Q: What is the target?

A: It is a Triticum protein annotated as containing the first OB fold domain of replication protein A 70 kDa DNA-binding subunit B/D. The sequence may cover just one domain.

Q: Here is the target: MNFHRVQMEHIYHNCWIIQARVMWKAHIKENGMGNLYLQCILLDRHGTKMEAIAYNSQAIRFNSVLETGRTYDFNRVGFNPTEMPDGHFWYLAMDFVTTLSSTTEVRCRCNK

And here is the starting design, an 89-residue minibinder: SIAERVRRYLGRYLEFLERSGGLDPEEREYKIAAFENQLEFLYMAYLVERYGMDDPEARERVFAEFRAFRARLRERREEILERLRRRAQ

In silico complex, binder last:
């Protein structure tokens, strides 16, 4: 799946495969509802950036696995629509985030 | 407006729930978490815009209405998910 092709029909499946470099990884935060979350910015093979998000136990798992600057194959990702009222990632030009779940598999593609 | 964004996003969420029967339940839960996190953020922003947070009465009303919203959202979600579970049999 290429990030620029993501549309609303894609949110109904979690079968998507992406290859992306982790451009930035936030520290784990807690929202006002008590959920932990990890935010990343991914750059796909076509040069399109998208936010990725993981919650709770998956925030902890992906924080330990993902390294900024490395490229991974992500298997079984999802997509969710987003509203960004403060425009935190407005430069992404995307109305979606990549969702990382307990079924998402990640493999480092190369160390360089 | 924030109210329009809330209504639009809530509509998208409820439609997602109704049409999510083909997802693995565990995978669906992570998507639900993402939808509800965003929706709760928007609804809190709506309440703060409407009532403000400057005095104790305003703050109490904001939090009371936020809790009521979360309760209604939970009820609606569980109703839809129960229907999906029945259809999957």

Where do they meet?

A: The binder's first two helices lie across the target's Met8 to Asn14 segment, the strand and loop from Arg76 to Pro85, and a patch around Tyr55 and Ser101. All structures and outcomes here are computed predictions, not laboratory measurements. Each step makes one replacement in the working design, the best so far.

Q: What happens on changing the binder's leucine 42 to tryptophan?

A: The design ranks far lower. Leu42, in helix 2, rests against the target's Glu83 and Pro85. With tryptophan the binder cannot be placed reliably, perhaps because the ring is too bulky.

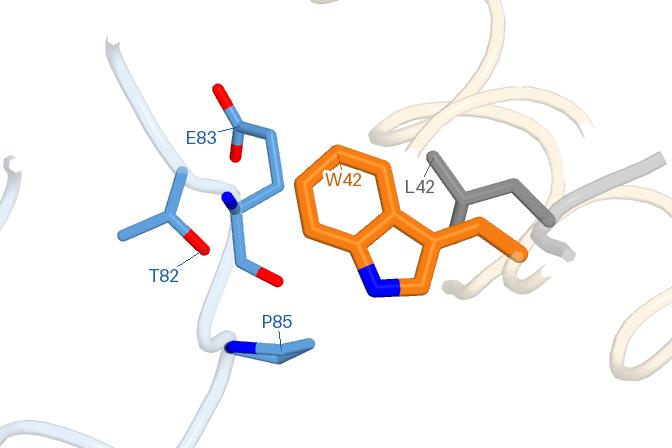
Leucine 42 to tryptophan, with the old side chain gray, the new one orange, and target Thr82, Glu83 and Pro85 blue. In every panel, a dashed line is a polar contact in that particular model; the description keeps to bonds found in a majority of the models.

Q: And glutamate 15 to tryptophan?

A: That also ranks far lower. Glu15, in helix 1, only grazes the target's Tyr12, and the variant's binding arrangement is uncertain, so the contacts do not explain the drop.

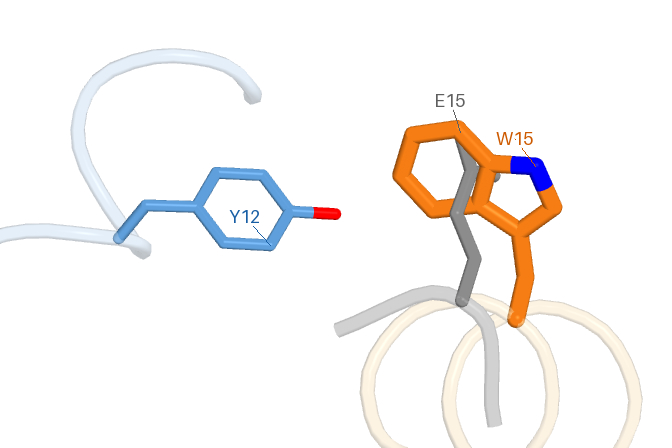
Glutamate 15 to tryptophan, beside target Tyr12.

Q: What about leucine 42 to glutamate?

A: It ranks far lower, with no dependable placement. A negative charge replaces a nonpolar contact beside the target's Glu83, so repulsion is plausible.

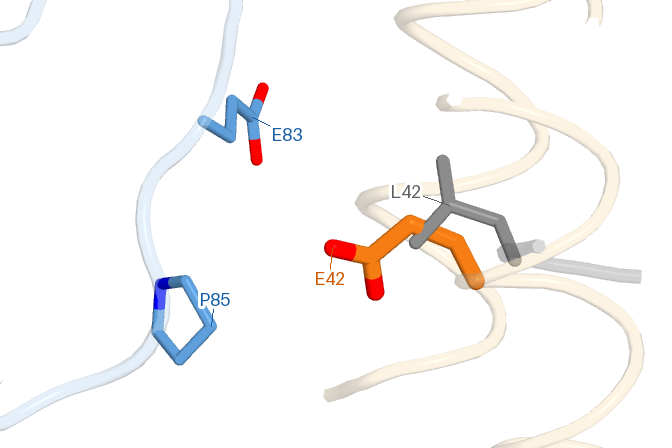
Leucine 42 to glutamate, with target Glu83 and Pro85.

Q: How does arginine 19 to lysine fare?

A: The ranking hardly moves, and Arg19 stays. Lysine still lies against the target's Tyr12 but lacks arginine's hydrogen bond to it, suggesting that this bond from helix 1 matters little.

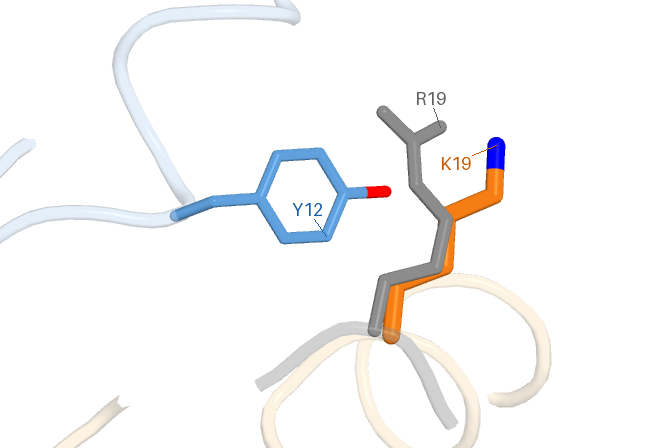
Arginine 19 to lysine, beside target Tyr12.

Q: And tyrosine 9 to arginine?

A: This ranks far lower. From helix 1, Tyr9 hydrogen bonds to the backbone of the target's Pro81 and covers Pro81, Thr82 and Glu83. Arginine leaves the complex uncertain, possibly because a flexible chain cannot stand in for that flat ring.

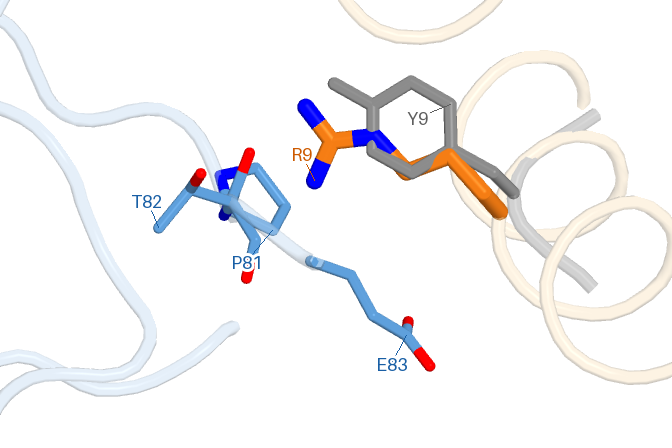
Tyrosine 9 to arginine, with target Pro81, Thr82 and Glu83.

Q: What does glutamate 26 to asparagine do?

A: The variant ranks lower. Glu26, in helix 2, hydrogen bonds to the target's Ser102. The shorter, neutral asparagine may not sustain that bond, though its model is too uncertain to tell.

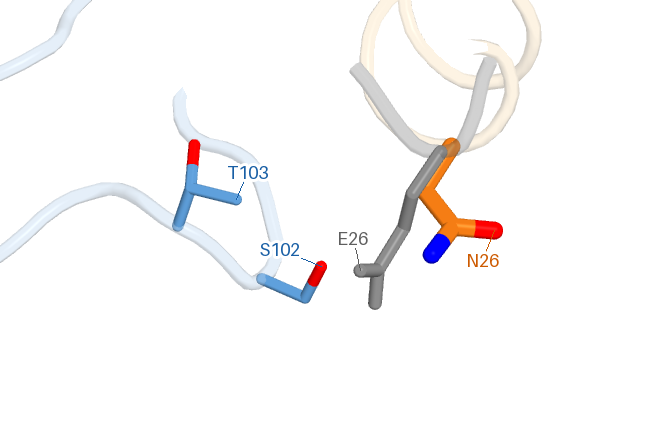
Glutamate 26 to asparagine, near target Ser102 and Thr103.

Q: What about alanine 33 to asparagine?

A: It ranks about the same, so Ala33 remains. Both residues touch the target's Tyr55, and an added hydrogen bond from the binder's backbone to that tyrosine brings no evident benefit.

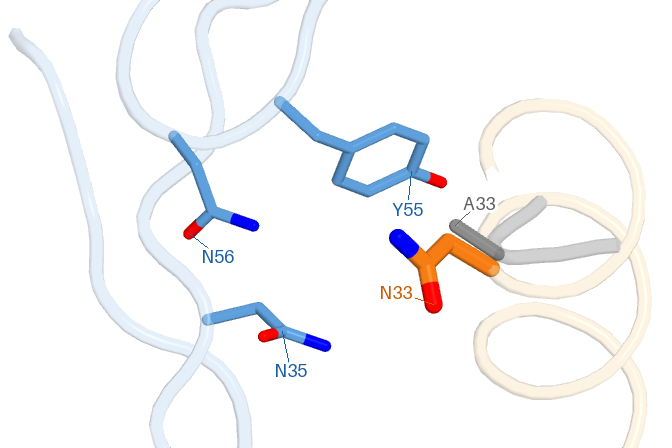
Alanine 33 to asparagine, with target Asn35, Tyr55 and Asn56.

Q: And leucine 42 to glycine?

A: Glycine ranks lower. It gives up leucine's contacts with the target's Glu83 and Pro85 and merely brushes Met84. The binder's Gln38 also stops packing against Glu83, and its Phe41 shifts from target Pro85 to Asp86. A medium nonpolar side chain seems to suit this loop.

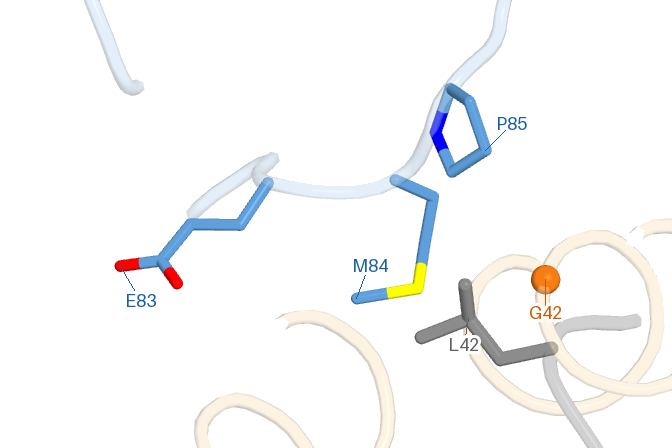
Leucine 42 to glycine, with target Glu83, Met84 and Pro85.

Q: How does phenylalanine 41 to leucine fare?

A: It ranks higher and becomes the working design. Phe41, in helix 2, leans on the target's Pro85, whereas leucine makes no consistent target contact here. The contacts leave the gain unexplained.

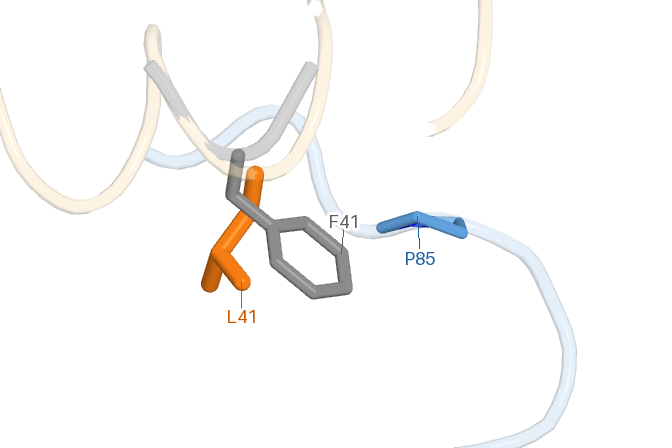
Phenylalanine 41 to leucine, beside target Pro85.

Q: What about lysine 31 to histidine?

A: This step ranks higher and is carried forward. Lys31 hydrogen bonds to the backbone of the target's Ile11 and Phe79. Histidine instead bonds to Asn14 and Asn80, keeps the existing Asn80 contacts and settles against Gly78. The binder's Glu27 also gains a bond to target Asn14. A compact ring that can both donate and accept hydrogen bonds probably suits these asparagines.

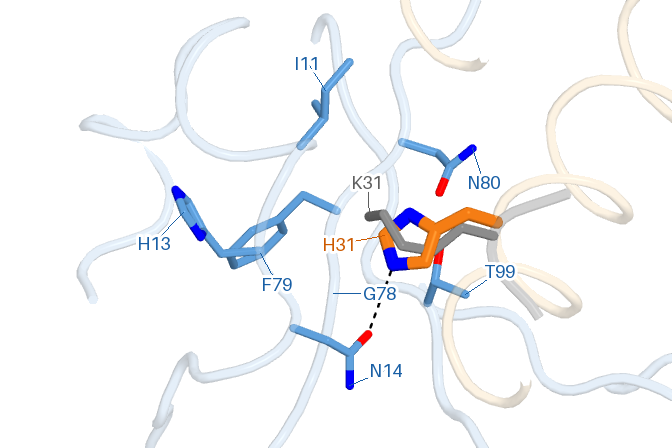
Lysine 31 to histidine, with target Ile11, Asn14, Gly78, Phe79 and Asn80.

Q: And alanine 34 to proline?

A: The result ranks far lower. Proline keeps alanine's contacts with the target's Tyr55 and Asn80, but binder residues Glu27, Tyr30 and Gln38 each lose an interaction, with target Asn14, Tyr55 and Glu83 respectively. Proline likely distorts helix 2.

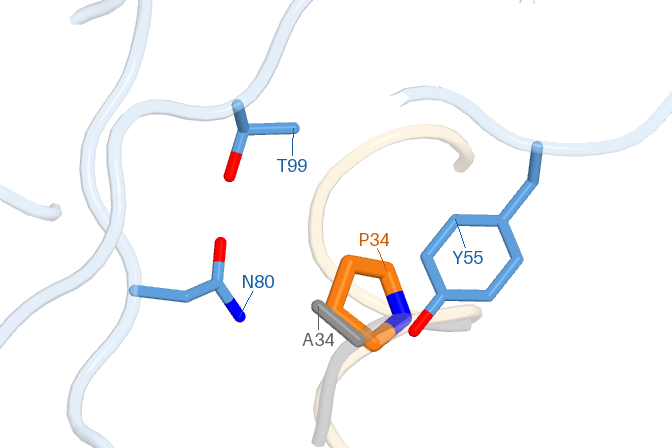
Alanine 34 to proline, with target Tyr55, Asn80 and Thr99.

Q: What does glutamate 27 to aspartate do?

A: It ranks far lower. Aspartate retains the salt bridge to the target's Arg76 and the hydrogen bond to Thr103, but swaps a bond to Asn14 for one to Ser101 and loses packing against Thr103. The binder's His31 and Phe35 now touch target Ile11. The shorter chain may shift the helix, though these changes hardly explain so large a fall.

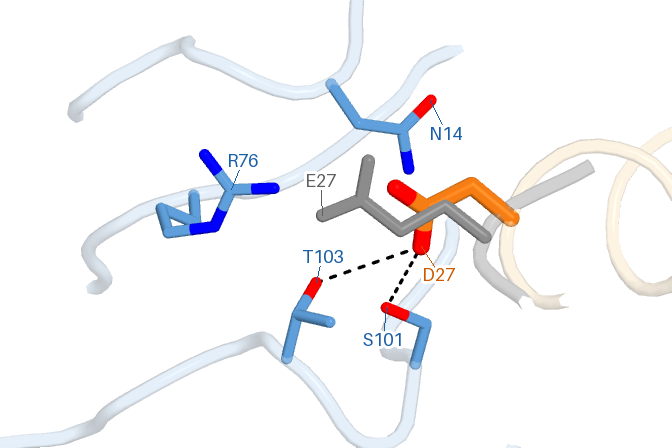
Glutamate 27 to aspartate, with target Asn14, Arg76, Ser101 and Thr103.

Q: And tyrosine 30 to glutamine?

A: Glutamine ranks far higher and joins the working design. Like tyrosine, it contacts the target's Tyr55, Gln58 and Ser101, but it trades Ser102 for Leu100 and hydrogen bonds to the Tyr55 backbone. A slimmer amide may fit this polar patch better. Elsewhere, binder His31 gains packing against target Phe79, and binder Gln38 bonds to the target's Met84 backbone. The binder loses its Leu23 and Gln38 packing against target Tyr12 and Glu83, and its Glu27 bond to Asn14.

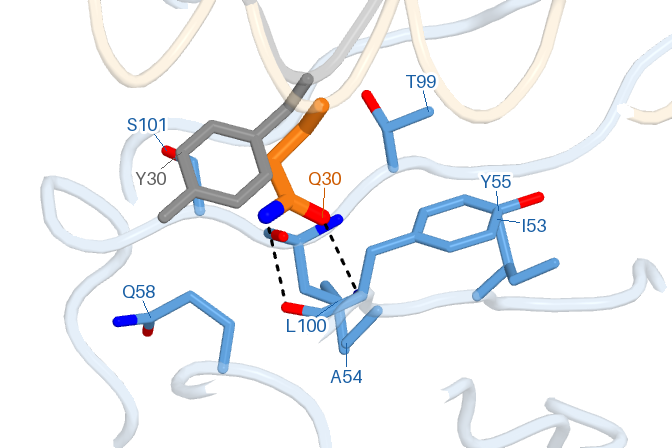
Tyrosine 30 to glutamine, with target Tyr55, Gln58, Leu100 and Ser101.

Q: How does histidine 31 to glutamine fare?

A: That design ranks far lower. His31 bonds to the target's Asn14, Asn80 and Phe79 backbone while lying along Gly78 to Asn80. Glutamine yields no trustworthy arrangement, suggesting that the ring's shape matters as well as its polarity.

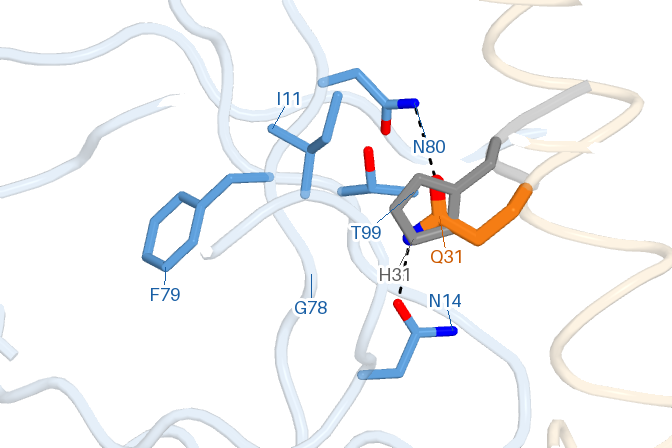
Histidine 31 to glutamine, with target Asn14, Gly78, Phe79 and Asn80.

Q: What about glutamine 38 to valine?

A: The two rank roughly level, and Gln38 stays. Glutamine hydrogen bonds to the target's Thr82 and the backbone of Glu83 and Met84. Valine simply rests against Glu83, and the binder's Arg5 loses its bond to that residue's backbone. These bonds appear dispensable.

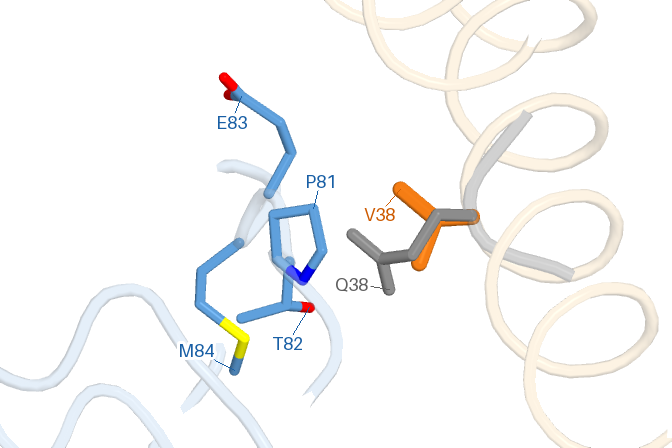
Glutamine 38 to valine, with target Pro81 through Met84.

Q: And phenylalanine 35 to histidine?

A: It ranks far lower. Phe35 sits against the target's Asn80 and Pro81, and with histidine the binder's position is unresolved. This spot probably favors the larger, nonpolar ring.

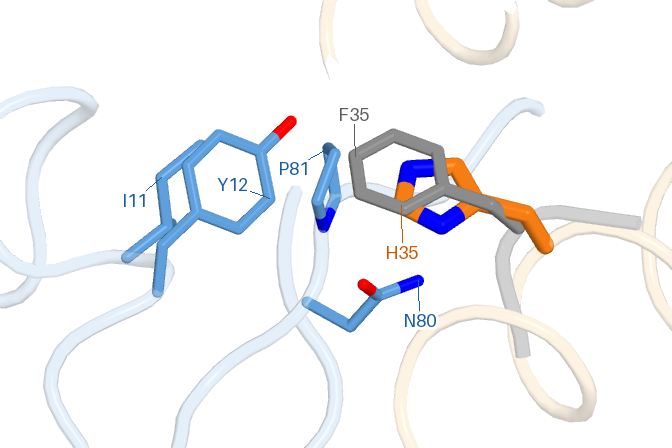
Phenylalanine 35 to histidine, with target Ile11, Tyr12, Asn80 and Pro81.

Q: What does asparagine 37 to histidine do?

A: The replacement ranks higher and is kept. Asn37, in helix 2, only hydrogen bonds to the target's Asn31. Histidine keeps that bond, adds one to Tyr55, and nestles among target Asn31, Tyr37, Tyr55 and Phe89, a largely aromatic setting that plausibly suits a ring. Binder Gln38 gains Glu83 packing and a bond to target Trp90, and binder Glu40 reaches Asn31. The binder's Arg5 and Gln38 lose their bonds to the target backbone at Glu83 and Met84, respectively.

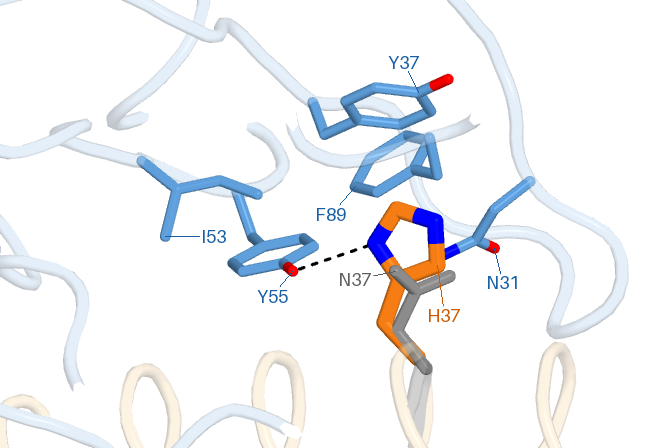
Asparagine 37 to histidine, with target Asn31, Tyr37, Tyr55 and Phe89.

Q: Which design is best overall?

A: The one carrying Gln30, His31, His37 and Leu41. It ranks far higher than the start, and its interface is predicted with confidence. Its sequence is: SIAERVRRYLGRYLEFLERSGGLDPEEREQHIAAFEHQLELLYMAYLVERYGMDDPEARERVFAEFRAFRARLRERREEILERLRRRAQ

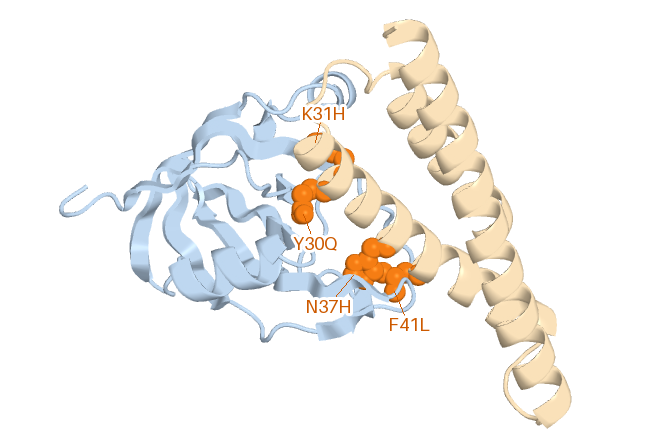
The whole complex, with the target pale blue, the binder pale orange and the replaced side chains as orange spheres.

Q: What does this target want from a binder?

A: The predictions favor polar side chains of particular shapes along helix 2: glutamine at 30 for the target's Tyr55 backbone, histidine at 31 between its Asn14 and Asn80, and histidine at 37 among its aromatic residues. They also favor glutamates at 26 and 27, reaching target Ser102 and Arg76.

Along the target's Asn80 to Pro85 stretch, they favor the binder's Tyr9 and Phe35 rings and its medium, nonpolar Leu42. Leucine is preferred to phenylalanine at 41, for unclear reasons, while positions 19, 33 and 38 each tolerate the one alternative tried.

The predictions argue against proline at binder position 34, shorter side chains at 26 and 27, arginine at 9, glutamine at 31, histidine at 35, tryptophan at 15, and a bulky, acidic or absent side chain at 42. Extra hydrogen bonds alone do not ensure stronger predicted binding, and the fit of the side chain seems to matter as well.